# A nanobody against an archaeal DUF5611 family protein

Target sequence: MKFDIKRGHGSSLEGDGLRKLMQDILGPVKEKDDGTLVTSFGATTQFEVKMLSKTVLSVVSESDKKASPEAMGESSKKYNKFMEAATGFNSKERTKRLKKKAKDGKL

Starting nanobody (both chains are numbered sequentially): EVQLVESGGGLVQAGGSLGLSCSASGLTFLRSSMGWYRQAPGKQREFVARISNDGKTYYADTVKGRFTISRDNAKNTVYLQMNSLKPEDTAVYYCSSHLEFFEFYWGQGTLVTVSS

Predicted complex (target, then binder):
Amino acid sequence: MKFDIKRGHGSSLEGDGLRKLMQDILGPVKEKDDGTLVTSFGATTQFEVKMLSKTVLSVVSESDKKASPEAMGESSKKYNKFMEAATGFNSKERTKRLKKKAKDGKL
Amino acid sequence: EVQLVESGGGLVQAGGSLGLSCSASGLTFLRSSMGWYRQAPGKQREFVARISNDGKTYYADTVKGRFTISRDNAKNTVYLQMNSLKPEDTAVYYCSSHLEFFEFYWGQGTLVTVSS
């Protein structure tokens, strides 16, 4: 899924910026051959992140479908903290942007 | 605003059956994973069942073969059919929803009491 990065915010993710942010908020990070960064946390078994441009973040995730409420809560908290720090948009703004893209067929 | 409203709870004898429903509003239902959790007195809330937006189902081992989760996307409703009920199934049952990992929401809960 593709997420907007607030204009001017993307420079903080360049170089090792994205990796460091993931390590600080989510946990230990591995890198795939194509430069995609991978981690796991809470109920999230696979969390893949790549900066596609200065304004676009690619996020793909898999979860434990039977996760406890505690694990789901950890995933939600860490995901929202990371995505706000990475994109510059809070949860409400990210949701609003995704709903608008869905209405416009631009997902 | 997201709202999840459970119904169908009540008193039932062991070995009996009960159907729960959860009506959802204010969310993108077709893109949401829907589920049921339960909380017995003095215990932590635990996973019961989940149905993904593509219709795949998942069950806790303690309910597998007895409980069936289903969804009606036209009515924005998720169902839990509970068969062969045991006193250990006594709990408040909560409907849940989430769009991937953004947020998840709880309903108010509906009490199911299974008497011996």

Every structure and binding outcome here comes from prediction, and none has been measured.

## Trial 1: S52->L

S52 lies in the binder's CDR2, and its contacts are unknown because the starting design has no reliable placement on the target. The predicted interface after S52->L is plausibly more stable, and this variant becomes the working design. L52 rests against target K65, a loop residue. Leucine probably suits the hydrocarbon stem of that lysine better than a small, polar serine does.

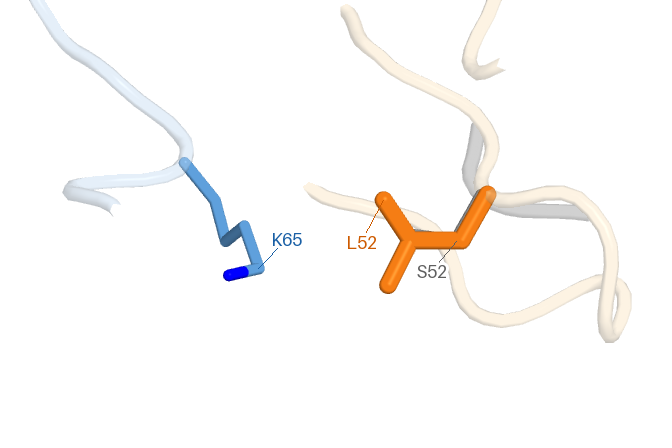
S52->L beside target K65, with the old side chain gray, the new one orange and target residues blue. In every panel, a dashed line is a polar contact in that particular model; the text counts only contacts that most of the models share.

## Trial 2: R50->K

R50, in CDR2, lies along target K65 and hydrogen-bonds to its backbone. With R50->K, predicted binding falls sharply, so arginine stays. The variant has no dependable placement. Lysine keeps the charge, which suggests that arginine's reach and flat, hydrogen-bonding tip are what matter.

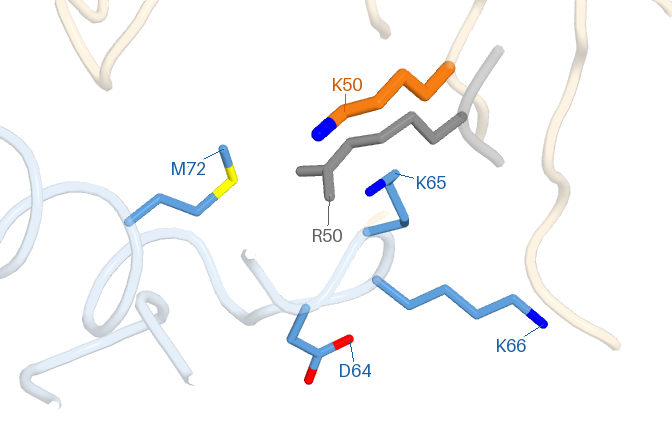
R50->K with target D64, K65, K66 and M72.

## Trial 3: R31->Y + E103->Q

R31 in CDR1 grazes target M1, while E103 in CDR3 hydrogen-bonds to target S91 and T95. The variant's modelled binding is stronger than the working design's, and both swaps are kept.

Y31 settles against target A102 and L107, and Q103 retains the bond to T95. Binder L99 now meets target T95 and L98, and binder E100 gains a hydrogen bond to target Y79. An aromatic ring plausibly suits the nonpolar patch, although neither swap is tested alone.

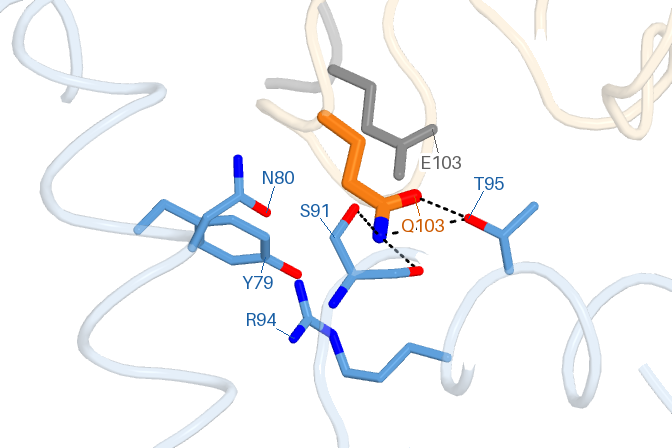
E103->Q with target Y79, N80, S91, R94 and T95.

## Trial 4: E100->D

E100, in CDR3, touches target F3 and Y79, hydrogen-bonds to Y79 through both backbone and side chain, and forms a salt bridge with target R94. The prediction for E100->D is a large loss, and the swap is dropped. No reliable placement remains. Aspartate is one carbon shorter, so in this arrangement it may miss the polar partners while holding its charge too near nonpolar surface.

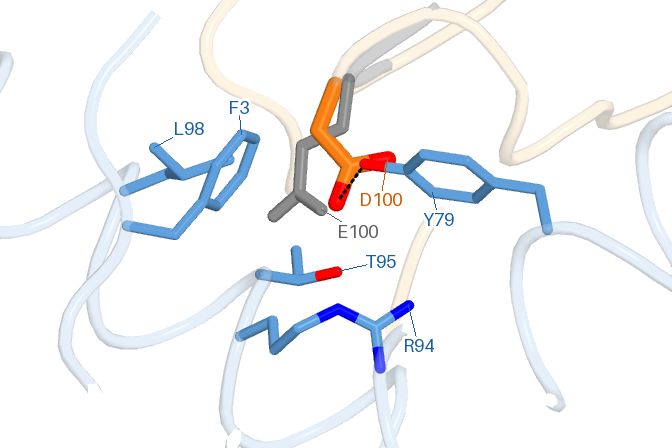
E100->D with target F3, Y79, R94, T95 and L98.

## Trial 5: T28->P + L30->R + F102->G

In CDR1, T28 touches target K99 and L30 has no lasting contact. In CDR3, F102 lies among target A43, T44, S63, M72, S75 and Y79, and its backbone bonds to target S76. Computed binding after these swaps is better than the working design's, and all three carry forward.

P28 still meets K99, and R30 stays clear of the target. G102 gives up the ring's contacts but adds a backbone-to-backbone hydrogen bond with S76. Binder Y37, R50 and W106 gain contact with target M72, K65 and P69 respectively, while binder H98 leaves M72 and F101 leaves Y79. Losing the ring may let the framework sit closer, but the swaps share the credit here.

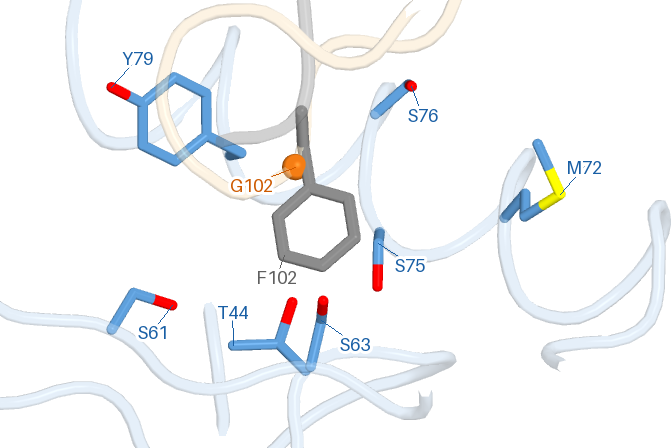
F102->G with target T44, S63, M72, S75, S76 and Y79.

## Trial 6: Y31->M + L52->G + Y105->N

Binder Y31 covers target A102 and L107, L52 meets target K65, and Y105 in CDR3 brushes target S91 and T95. The modelled interface after these swaps is plausibly less stable, and none is kept. M31 reaches only L107, while G52 and N105 make no lasting contact. Reduced nonpolar coverage is a likely cause, though it cannot be assigned to one position.

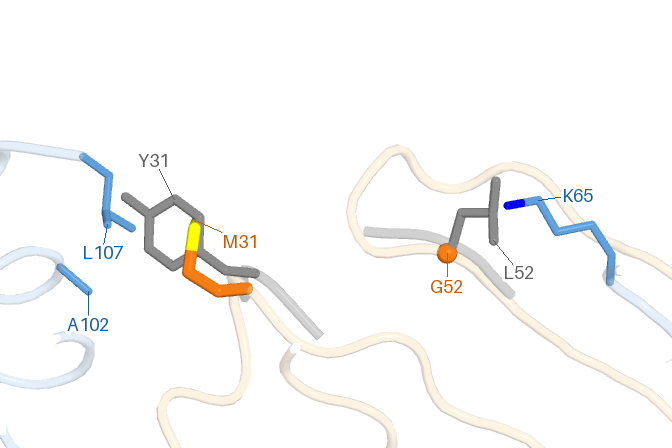
Y31->M + L52->G with target K65, A102 and L107.

## Trial 7: Y58->E + E100->Y

Y58 in CDR2 leans on target K65. Binder E100 touches target F3, Y79 and L98, with a hydrogen bond to Y79 and a salt bridge to target R94. With both swaps, predicted binding drops steeply, and the working design stands. The variant cannot be placed reliably. Glutamate may be a poor substitute for a ring against the lysine stem, or tyrosine may be too bulky at 100.

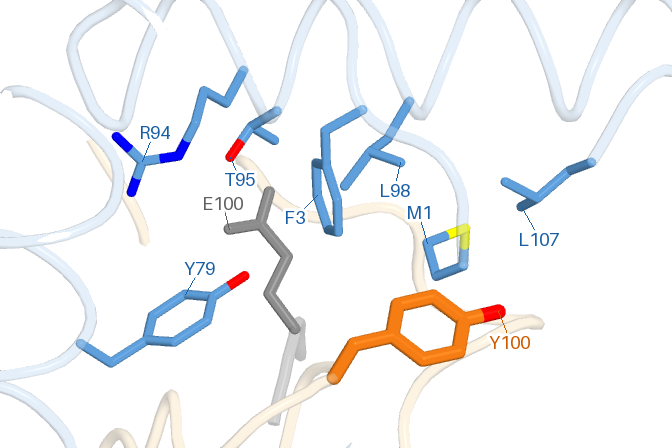
E100->Y with target M1, F3, Y79, R94 and L98.

## Trial 8: G102->N + Y105->K

Binder G102 bonds to target S76 through its backbone, and Y105 skims target S91 and T95. This variant's computed binding is on par with the working design's, and it is not adopted.

The binder shifts. N102 touches target Y79 and hydrogen-bonds to target S91, R94 and T95, while K105 has no lasting partner. Binder E100 exchanges its bond to Y79 for one to target S61, and binder Y37 leaves target M72. The new contacts appear only to offset those lost.

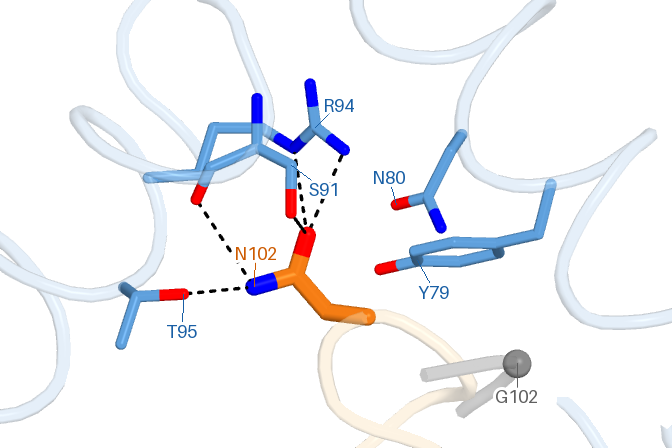
G102->N with target Y79, N80, S91, R94 and T95, the old binder laid onto the new pose.

## Trial 9: P28->R + Y58->S + S96->T

Binder P28 touches target K99, Y58 touches target K65, and S96 in CDR3 grazes target M72. The predicted result is a large loss, so all three swaps are discarded. No trustworthy placement emerges. Positive charge beside K99, loss of the ring at 58 and extra bulk at 96 are all possible causes.

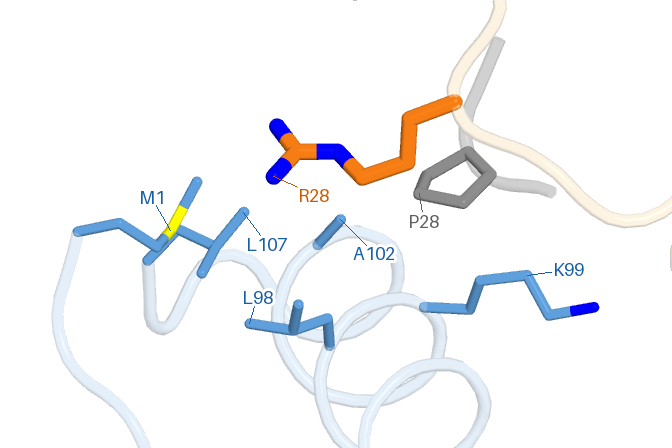
P28->R with target M1, L98, K99, A102 and L107.

## Trial 10: Y59->F

Y59, in CDR2, hydrogen-bonds to target K66 through its backbone. Modelled binding after Y59->F is about level with the working design's, which keeps its tyrosine. F59 makes the same bond, so the side-chain hydroxyl seems dispensable.

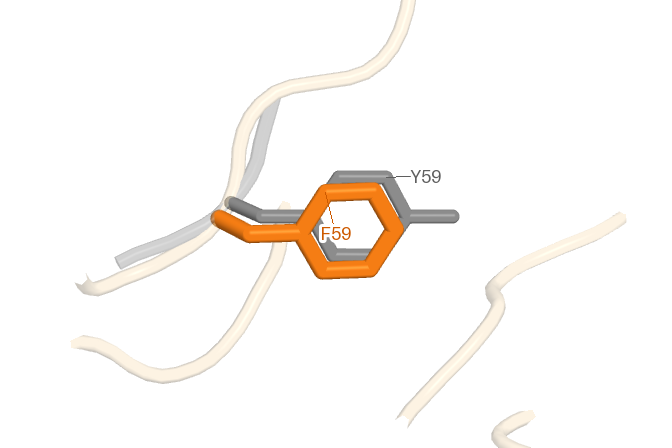
Y59->F, with no target residue near enough to be drawn.

## Trial 11: R50->K

This swap returns on the current working design, where R50 still lies along target K65 and bonds to its backbone. The predicted interface is plausibly far less stable, and arginine again stays.

K50 loses the hydrogen bond and only grazes K65. Binder G102 loses its backbone-to-backbone bond with target S76 and W106 leaves target M72, although F101 regains target Y79. Arginine thus appears to steady the interface well beyond its own contact.

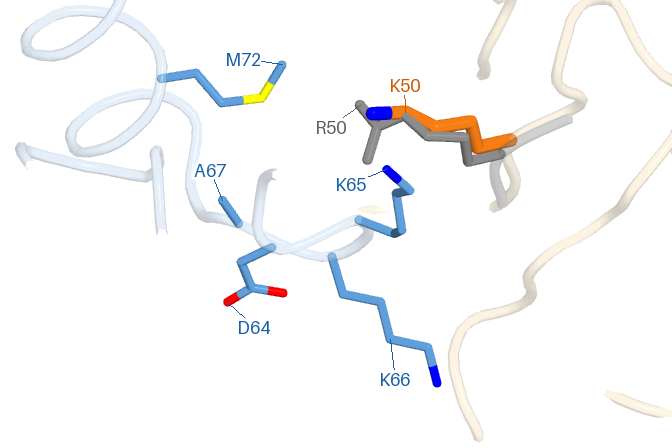
R50->K with target D64, K65, K66, A67 and M72.

## Trial 12: G102->F

Binder G102 meets target S76 through backbone hydrogen bonds alone. If phenylalanine is restored, predicted binding goes down, so glycine remains.

The ring recovers its broad contact with target A43, T44, S63, M72, S75 and Y79. However, the backbone-to-backbone bond with S76 disappears, binder Y37 loses target A67 and M72, and R50 no longer lies against target K65. This single swap supports a role for glycine in trial 5: a large ring here seems to compromise the fit elsewhere.

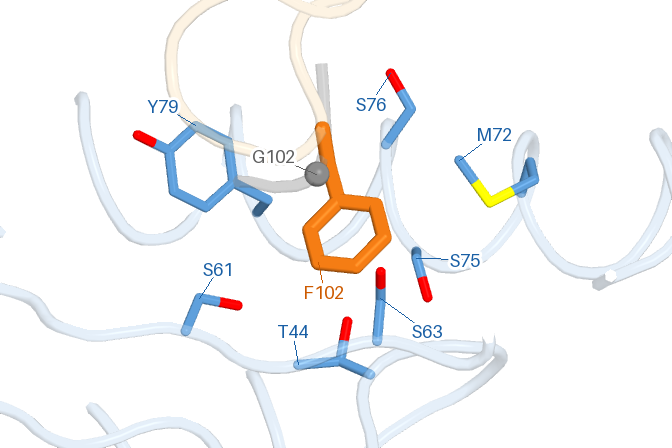
G102->F with target T44, S63, M72, S75, S76 and Y79.

## Trial 13: F101->G

F101, in CDR3, rests against S61 on a target strand. The F101->G variant is predicted to bind more strongly, and it becomes the working design.

G101 hydrogen-bonds to S61 through its backbone, and the loop's contacts rearrange. Binder L99 reaches target M1, Q103 reaches target S76 and F104 reaches target A43. Binder E100 leaves target Y79, and G102 loses its backbone-to-backbone bond with S76. Adjacent glycines probably give the loop freedom to find a better fit.

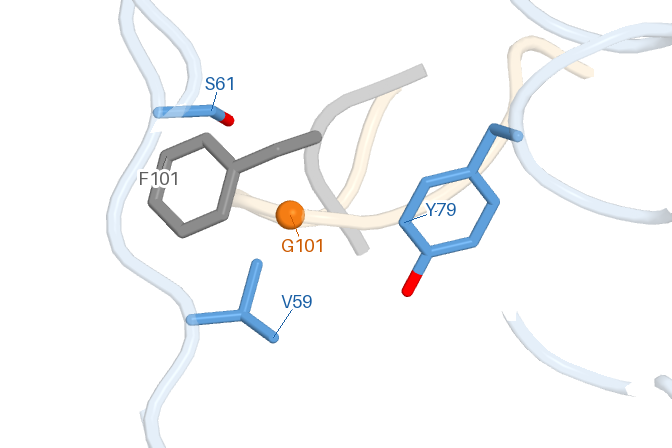
F101->G with target V59, S61 and Y79.

## Trial 14: H98->S

H98, in CDR3, makes only glancing contact with target S63. The computed result for H98->S is a gain, and the swap is kept. S98 has no lasting target contact, while binder E100 gains a backbone bond to target S61 and Q103 loses contact with target S76. A smaller residue may help the loop settle, but the contacts do not clearly explain the gain.

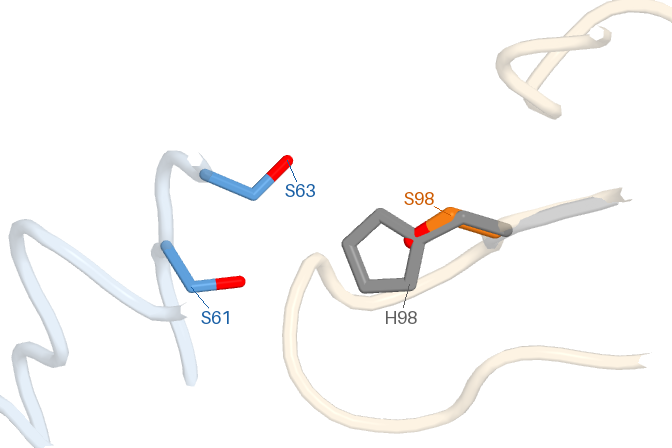
H98->S with target S61 and S63.

## Trial 15: M34->T + E100->L

M34 in CDR1 has no lasting target contact, and binder E100 now holds only its backbone bond to target S61. Predicted binding after these swaps is better than the working design's, and both carry forward.

T34 stays off the target, while L100 keeps the bond and adds contact with target M1. With the earlier salt bridge gone, a nonpolar side chain plausibly suits this position, although T34 could contribute indirectly.

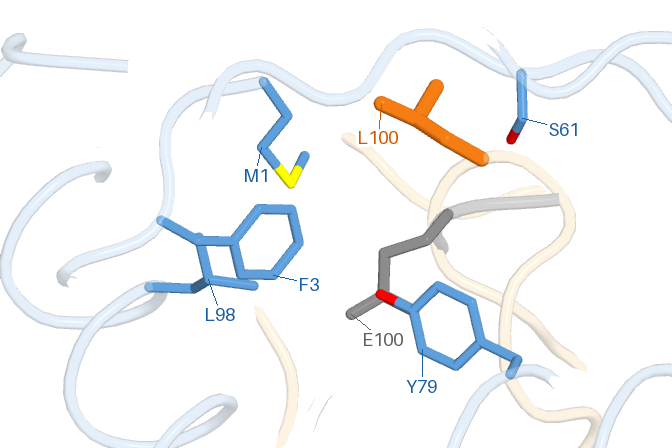
E100->L with target M1, F3, S61, Y79 and L98.

## Trial 16: Y58->L

Binder Y58 lies against target K65. The modelled interface after Y58->L is plausibly less stable, so tyrosine is retained. L58 touches both target K65 and K66, but framework residue F47 loses contact with K65. A flat ring probably cradles the lysine better, consistent with the predicted losses for variants carrying glutamate or serine here.

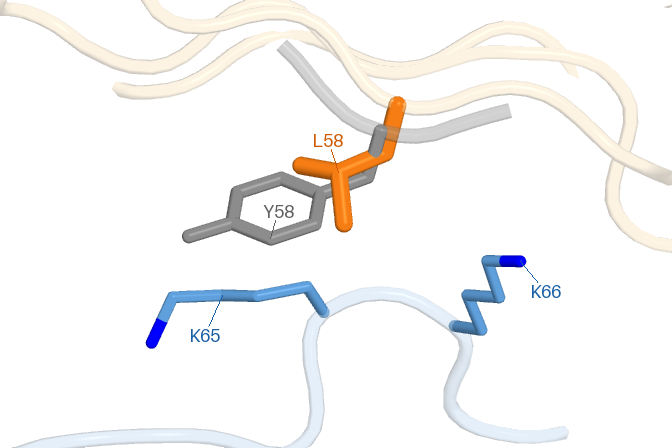
Y58->L with target K65 and K66.

## Trial 17: S96->R

Binder S96 sits at the edge of contact with target M72. With S96->R, expected binding falls heavily, and the swap is rejected. The binder no longer has a reliable placement. A long, charged side chain probably cannot fit beside this nonpolar helix residue.

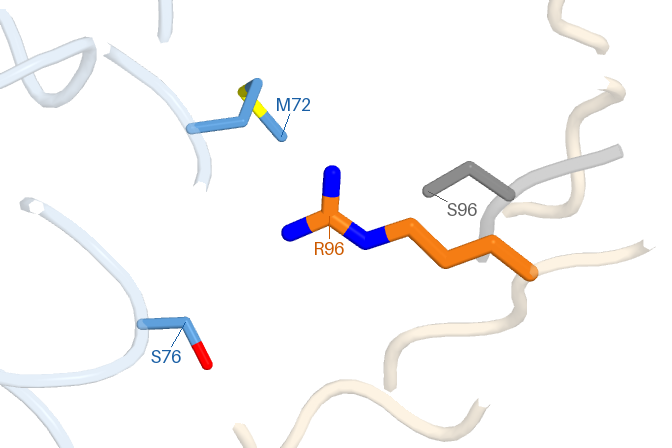
S96->R with target M72 and S76.

## The resulting design

The best design is the one from trial 15, which has a confidently modelled interface and is predicted to bind far better than the start.

Its sequence: EVQLVESGGGLVQAGGSLGLSCSASGLPFRYSSTGWYRQAPGKQREFVARILNDGKTYYADTVKGRFTISRDNAKNTVYLQMNSLKPEDTAVYYCSSSLLGGQFYWGQGTLVTVSS

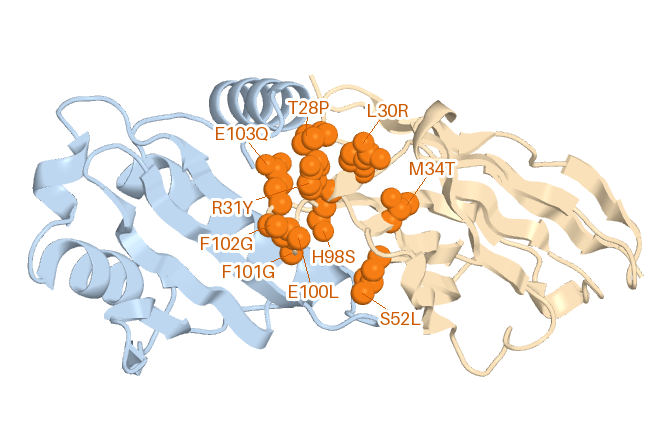
The whole final complex, with the target pale blue, the binder pale orange and side chains that differ from the start as orange spheres.

## What this target wants from a binder

The predictions favor enclosing the target's K65 loop with binder F47, R50, L52 and Y58, supported by backbone bonding from Y59 to target K66. They prefer arginine to lysine at 50, an aromatic ring at 58 and a nonpolar side chain at 52. On the neighboring helix, framework Y37 and W106 cover target P69 and M72, R45 also meets P69, and Y37 bonds to the backbone of target A67.

In CDR3, the predictions favor serine at 96 and 98 and glycine at 101 and 102. In the final model, the backbones of L100 and G101 bond to target S61 and T44 respectively. Binder F104 covers target A43, M72 and S75, and Q103 hydrogen-bonds to target N80 and S91. Binder L100 and Y31 meet target M1, Y31 also covers target A102 and L107, and P28 touches target K99. These last three binder residues, like Q103, arrived alongside other swaps, so their individual value is less certain.

The predictions argue against phenylalanine at 101 or 102, a large charged residue at 96, and shortening glutamate at 100 while it bridges to target R94. They also suggest judging each side chain by the fit of the whole loop, since one with many contacts can still hold its neighbors out of place.